Interviewer: The target is a fimbrial protein from Gammaproteobacteria.

Target sequence: MKIRSPLLYLFLATTLIAFSAGATTTTIRVSGEILPETCDINTDNLNQDIDLGEYSVTDFPTAGSVTKMVPFSLEMTNCTAGISAAKMRFSGTSLNSTIFALQGGGGDIGLELLNAGGQPLVPGALNRYTLNGGDNTLSFSMRLKSVKSSVTPGDLSATIFMDIEYE

Starting nanobody: QVQLVESGGGLVQAGGSLRLSCAASGITFSIDANGWYRQAPGKERELVAGILSDGSRTYYADSVKGRFTISRDNAKNTVYLQMNSLKPEDTAVYYCAAYVTTKKYRIYWGQGTQVTVSS

The two are predicted to dock like this:
């Protein structure tokens, strides 16, 4: 059973229109481009399918069975001066309050995203991360988690959108 | 430079329909996905619908499932949001987004279009 994420969406949640980073007063249409207050985010480790390994149905003997955590990270560089926090959201279809739904698998297994402290990233919830001056790395992990004591074999995939707002 | 221009917003009665369009221009690179976000006054912006550039996968927020449909016309480089059975709580500014994940992560945003649903 392989987990493929055919689309990893990372975005800087900074807009010229109504973002939380400092006020930009736009009273006249400007012919140039105003860049949002942002960090550069390296997506090399997110532009690939993340392989959670192959598992058999016997690896999930009870509800709540989990697979090995697979780490991933966001590397942030060249942040606009004055940025002190990022608010991040991972959006996707939920299986339950803390688990993303997968395509395939009959709804018996979901994808759990975890922060660096091992806490679930709730689908659709906004989470705040303090950023230090200079470069920052935000660390996460993911794993499969069963919600039933019997799981259906099949290919599994998920599409998860991410957004970021800077403070 | 990349420009995203939304159209199709306006005032509509509850239960009515609107179709938003977002035309992209000035793109010299591949777009990986599109999204529609909305922001009501005093609320945080939320992703309402998303679609991969090949159309193979979509996402909908629970609050709009079954009522909204995202689609894309690659020949016109345009993404759409069909909004049916509109409710007053759908009132917001709607923003289209284009996601680029090659090399560096970037989201390009439109200026937004107002949707107002009266009861």
């Amino acid at each position: 059973m392989k987990i493929r994420s055919p689309l990893l969406y990372l975005f800087l949640a900074t807009t010229l229109i109504a973002f939380s980073a400092g006020a930009t007063t736009t009273t006249i249409r400007v012919s140039g481009e105003i860049l949002p207050e942002t960090c550069d985010i390296n997506t090399d480790n997110l532009n690939q399918d993340i392989d959670l390994g192959e598992y058999s149905v016997t690896d999930f003997p009870t509800a709540g069975s989990v697979t090995k955590m697979v780490p991933f990270s966001l590397e942030m560089t060249n942040c606009t001066a004055g940025i002190s926090a990022a608010k991040m959201r991972f959006s996707g279809t939920s299986l339950n309050s803390t688990i993303f739904a997968l395509q395939g698998g009959g709804g018996d297994i979901g994808l759990e995203l975890l922060n660096a402290g091992g806490q679930p990233l709730v689908p659709g919830a906004l989470n705040r991360y303090t950023l230090n001056g200079g470069d920052n790395t935000l660390s996460f992990s993911m794993r499969l988690k069963s919600v039933k004591s019997s799981v259906t074999p099949g290919d599994l995939s998920a599409t998860i959108f991410m957004d970021i707002e800077y403070e | 430079q990349v420009q995203l221009v939304e159209s199709g917003g306006g005032l509509v009665q509850a239960g009515g329909s609107l179709r938003l369009s977002c035309a992209a221009s000035g793109i010299t690179f591949s777009i990986d996905a599109n999204g529609w976000y909305r922001q009501a006054p005093g609320k945080e912006r939320e992703l309402v619908a998303g679609i991969l550039s090949d159309g193979s996968r979509t996402y909908y927020a629970d609050s709009v499932k079954g009522r909204f449909t995202i689609s894309r016309d690659n020949a016109k480089n345009t993404v759409y949001l069909q909004m049916n059975s509109l409710k007053p709580e759908d009132t917001a500014v709607y923003y289209c987004a284009a996601y680029v994940t090659t090399k560096k992560y970037r989201i390009y945003w439109g200026q937004g279009t107002q949707v107002t649903v009266s009861s």

All structures and shifts in binding here come from computation, with no measurement to confirm them.

What does Y99->E do in the binder's CDR3?

Designer: It is expected to reduce affinity sharply. Y99 rests against target F11 and F161, and with glutamate no reliable complex emerges. A charge probably suits those aromatic neighbours poorly.

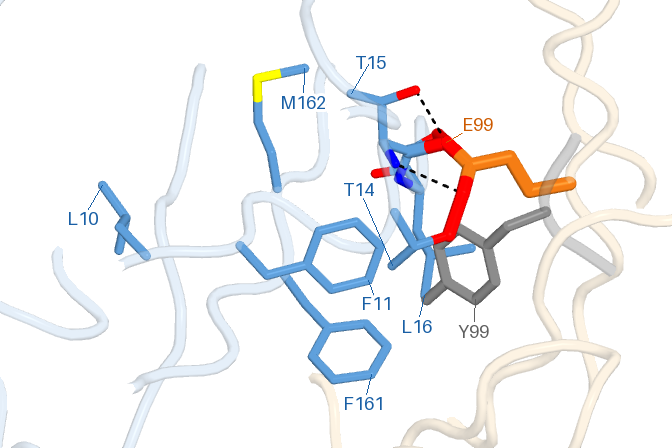
Y99->E, with the old side chain gray, the new one orange, and target residues including F11 and F161 blue. Only one of the repeated predictions is pictured each time, with dashes for its possible hydrogen bonds; only those that persist from model to model count as bonds in the text.

Interviewer: And R106->P, in the same loop?

Designer: A large drop in affinity is expected. The salt bridge to target D40 is removed, and the binder has no dependable placement. Proline also restricts the backbone, which may distort the loop.

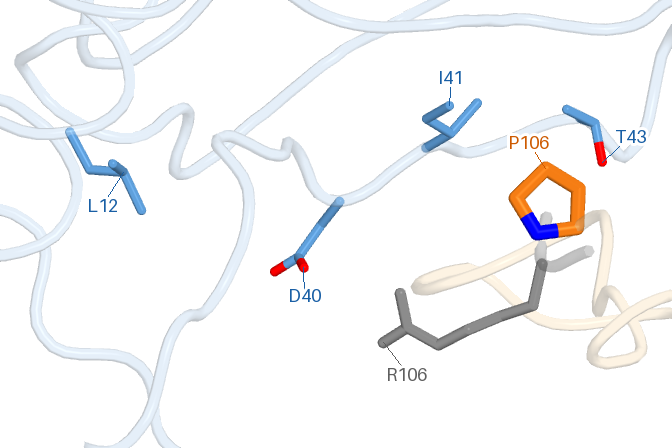
R106->P, with target D40, I41 and T43.

Interviewer: What about G50->F in CDR2?

Designer: That too is expected to reduce affinity greatly. Glycine only grazes target F161, and the variant yields no convincing bound structure. There may be no room for a ring.

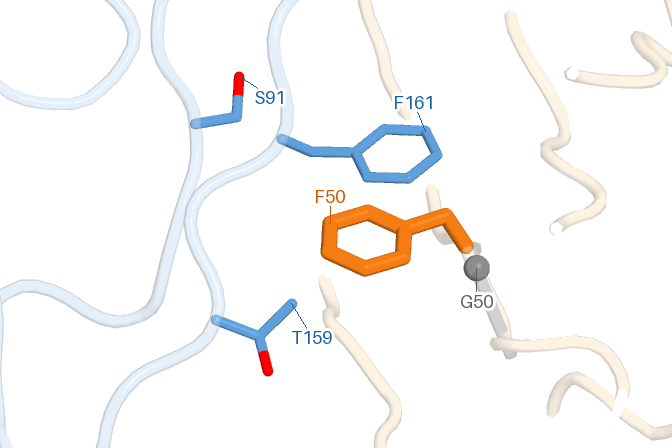
G50->F, with target S91, T159 and F161.

Interviewer: How does K104->H in CDR3 fare?

Designer: It is expected to enhance affinity and becomes the current lead. Histidine stays against target D40, trading lysine's salt bridge for a hydrogen bond to the target's I41 backbone. The binder shifts, and its R57 loses a hydrogen bond to target Q103. The new backbone contact may outweigh those losses.

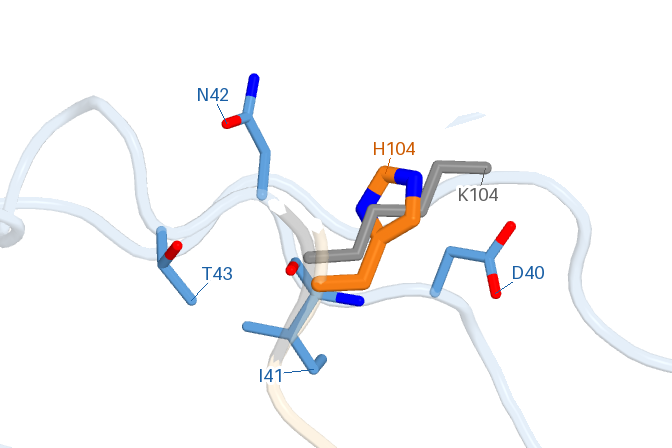
K104->H, with target D40 and I41.

Interviewer: What happens with Y99->F and I107->Q together in CDR3?

Designer: The pair is expected to enhance affinity, and both are kept. As the binder repositions, residue 99 leaves target F11 and F161 and merely brushes M162 and D163. Binder residue 107 moves from target L12 and A13 onto I164, hydrogen bonding to its backbone. That could anchor the loop along the strand, but neither substitution can be credited alone.

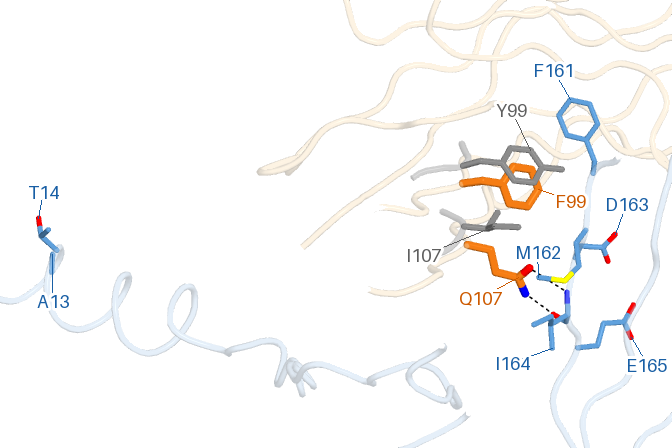
Y99->F and I107->Q, with target F161, M162, D163 and I164.

Interviewer: And Y59->W in CDR2 with R106->N in CDR3?

Designer: Affinity is expected to fall, so neither stays. Binder residue 59 keeps target G92 but exchanges F161 for contact and a hydrogen bond with T93. N106 lacks arginine's salt bridge to target D40 and hydrogen bond to the C39 backbone. Binder H104 gains contact with target N42, while binder T101 and K103 lose backbone hydrogen bonds to target T43. Either substitution could be responsible.

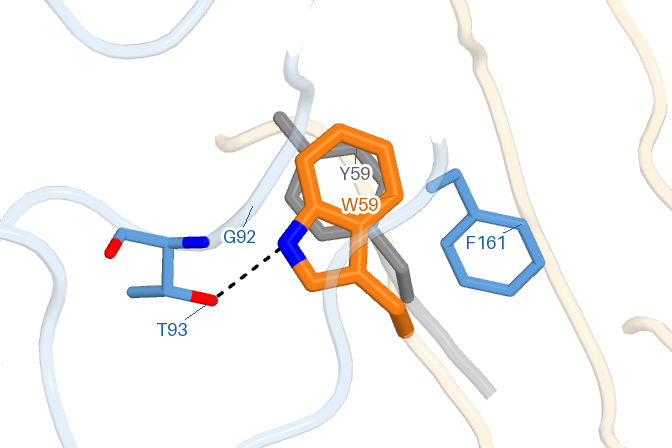
Y59->W, with target G92, T93 and F161.

Interviewer: What about A33->L in CDR1 with R57->E in CDR2?

Designer: This step is expected to reduce affinity and is set aside. L33 meets target F161 more fully than alanine does. E57 keeps a hydrogen bond to target T159, but loses arginine's packing there and its bond to target S157. Binder Y105 gains target T43, while binder R106 loses its salt bridge. The losses may dominate, though the two substitutions are not separated.

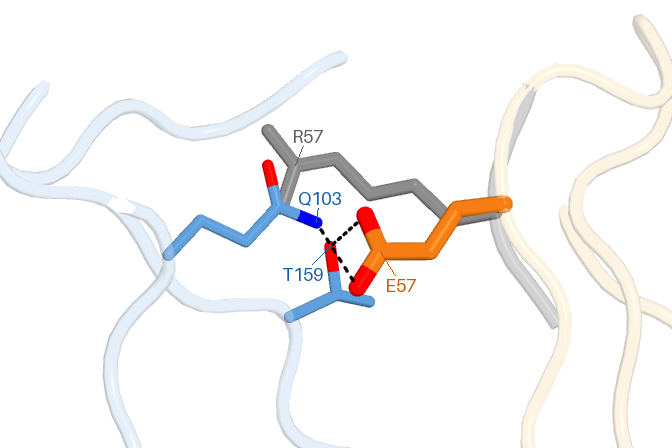
R57->E near target Q103 and T159, with the old binder overlaid on the new pose.

Interviewer: What does R106->Y do alone?

Designer: Expected affinity is essentially unchanged, and the current lead keeps arginine. Tyrosine makes no lasting contact, giving up target C39 and D40, and binder T101 loses its bond to target T43. The salt bridge therefore looks dispensable here, suggesting that proline's earlier penalty comes from the backbone.

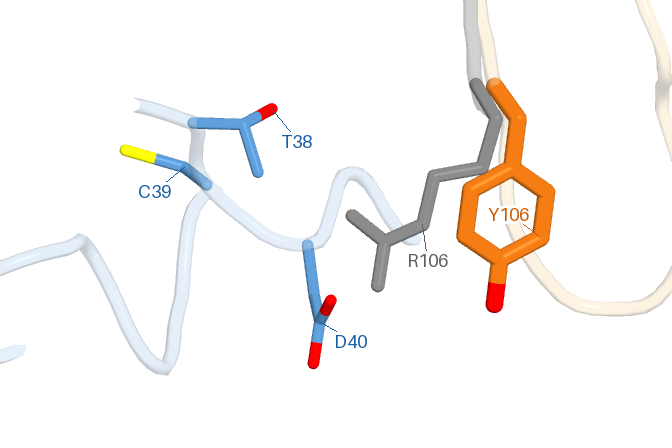
R106->Y, with target T38, C39 and D40.

Interviewer: And R57->L in CDR2?

Designer: It is expected to reduce affinity, so arginine stays. Leucine still lies against target T159 but cannot hydrogen bond to it or to S157. Binder Y105 picks up target T43, apparently without compensating. This hydroxyl-bearing patch seems to prefer a long, polar partner.

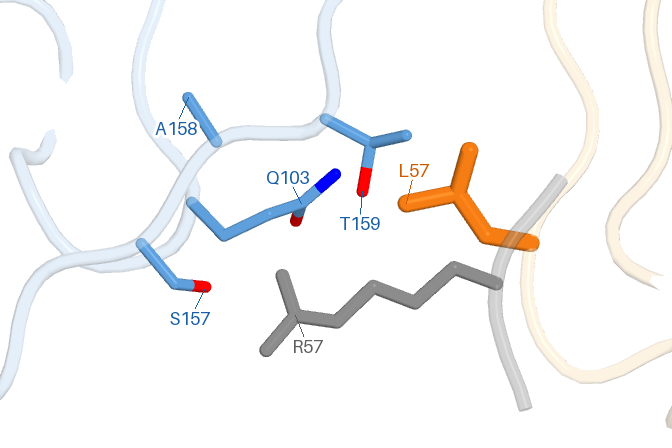
R57->L, with target Q103, S157 and T159.

Interviewer: How about Y59->R, nearby?

Designer: A steep loss of affinity is expected. Tyrosine lies against target G92 and F161. Arginine keeps the latter, reaches target Q103 and T159, and hydrogen bonds to the T159 backbone. Those contacts do not explain so large a penalty, though losing a flat ring beside target G92 may matter.

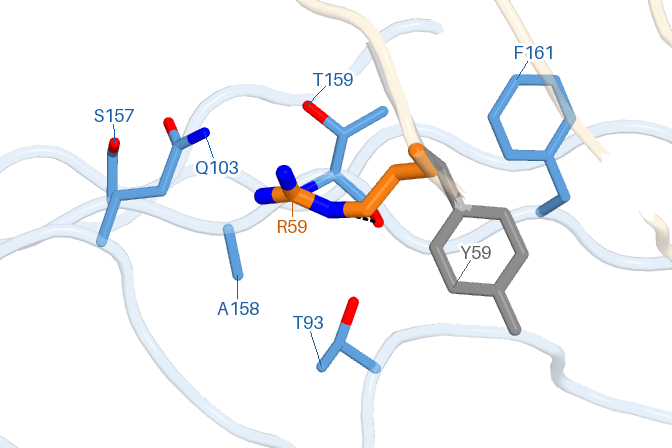
Y59->R near target Q103, T159 and F161, with the old binder overlaid on the new pose.

Interviewer: What if H104->K restores the original CDR3 residue?

Designer: No real change in affinity is expected, and histidine remains. Both touch target D40; lysine restores the salt bridge, and binder Y105 gains target T43. In the current lead, histidine no longer bonds to target I41, which may be why its earlier advantage disappears.

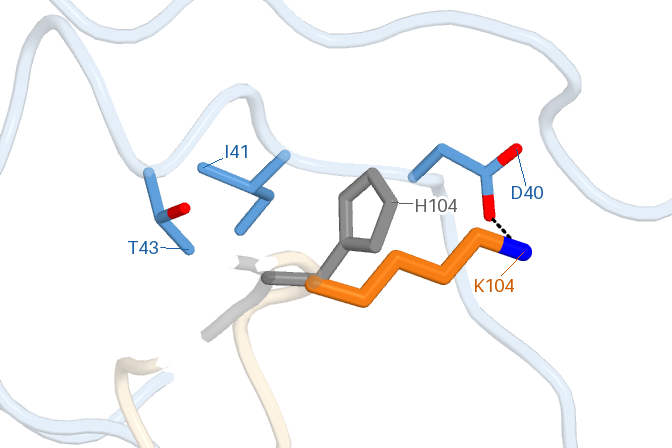
H104->K near target D40 and I41, with the old binder overlaid on the new pose.

Interviewer: And Q107->E in that loop?

Designer: The substitution is expected to reduce affinity and is dropped. Glutamate preserves the hydrogen bond to the target's I164 backbone, but leans on D163 instead of I164. Repulsion between the two acids is a plausible cost, despite a new contact between binder L52 and target Y9.

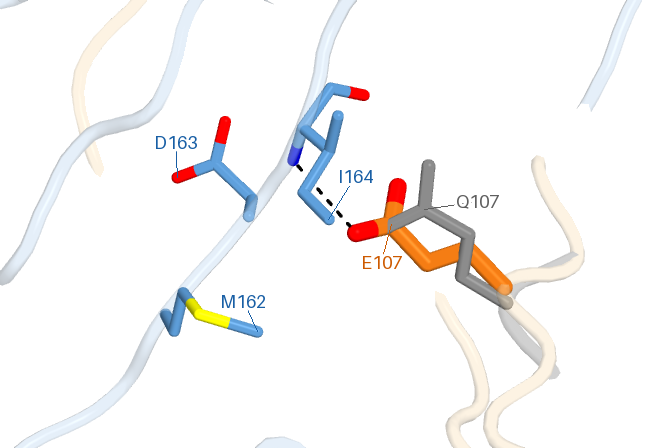
Q107->E near target D163 and I164, with the old binder overlaid on the new pose.

Interviewer: What comes of F99->L with Y105->E, both in CDR3?

Designer: Together they are expected to reduce affinity severely, and no trustworthy complex results. F99 has only glancing contacts, whereas Y105 nestles among target I41, M162 and I164, pairs backbones with I41 and hydrogen bonds to the M162 backbone. A charge in that hydrophobic patch is a likely problem, although L99 may contribute.

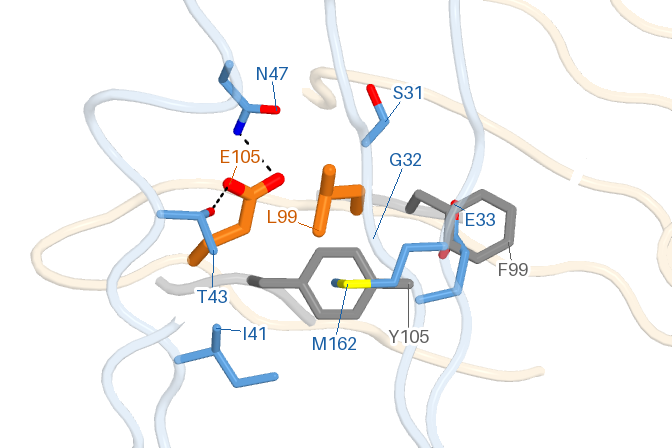
F99->L and Y105->E, with target I41, T43 and M162.

Interviewer: And G50->L with R57->L in CDR2?

Designer: Expected affinity falls a long way. Both leucines reach target F161, but residue 57 loses its hydrogen bonds, and binder framework L47 comes away from target S91 and F161. Since R57->L alone costs less, bulk at binder position 50 probably adds harm, consistent with G50->F.

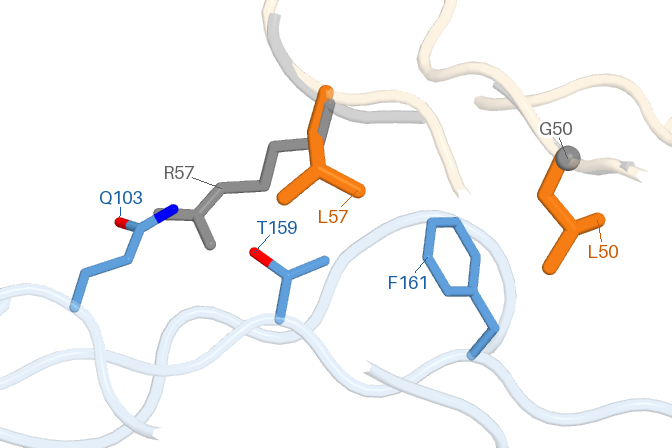
G50->L and R57->L near target T159 and F161, with the old binder overlaid on the new pose.

Interviewer: What does Y105->W do in CDR3?

Designer: It is expected to enhance affinity and becomes the current lead. Tryptophan retains contact with target I41, M162 and I164, keeps the backbone pairing, and adds target T14 and T43. The hydrogen bond to target M162 goes, as do those from binder R57 to target T159 and from binder T101 and K103 to target T43. Broader packing by the larger ring seems to outweigh them.

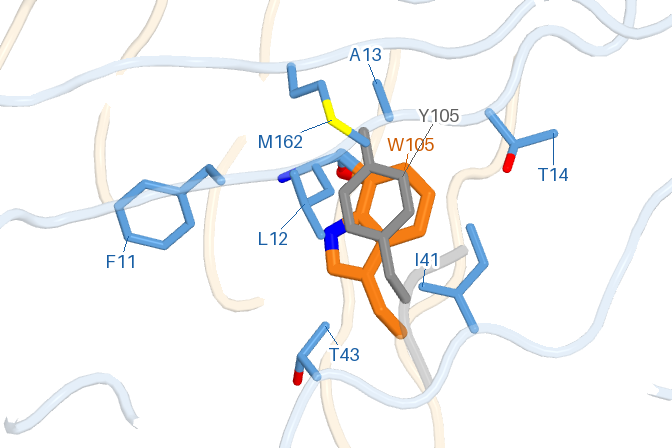
Y105->W, with target T14, I41, T43 and M162.

Interviewer: Which design comes out best overall?

Designer: The one carrying Y99->F, K104->H, Y105->W and I107->Q. Together these are expected to enhance affinity greatly over the start, and the interface is predicted with confidence.

Final sequence: QVQLVESGGGLVQAGGSLRLSCAASGITFSIDANGWYRQAPGKERELVAGILSDGSRTYYADSVKGRFTISRDNAKNTVYLQMNSLKPEDTAVYYCAAFVTTKHWRQYWGQGTQVTVSS

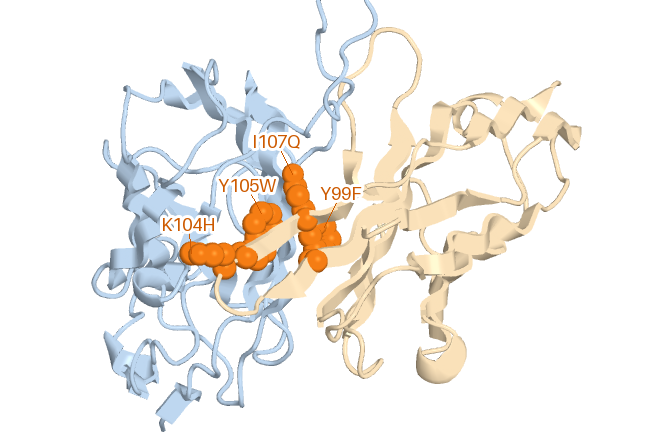
The final complex, with the target pale blue, the binder pale orange, and side chains that differ from the start as orange spheres.

Interviewer: So what does this target want from a binder?

Designer: In CDR3, the predictions favor a large aromatic at 105, set among target I41, M162 and I164, and a neutral hydrogen-bonding side chain at 107, facing the target's I164 backbone. Phenylalanine is accepted at binder 99. Positions facing target D40 are more forgiving: histidine or lysine serves at 104, and arginine or tyrosine at 106.

In CDR2, they favor glycine at 50, arginine at 57 to hydrogen bond with target Q103 and S157, and tyrosine at 59 against target G92 and F161. The framework contributes too, with L47 on target S91 and F161, and Y37 and W109 on target D163.

On the binder, the predictions argue against bulk at 50, leucine at 57, arginine at 59, proline at 106, and glutamate at 99 or 107. Glutamate at 57 or 105 is also suspect, though each appears only alongside another substitution.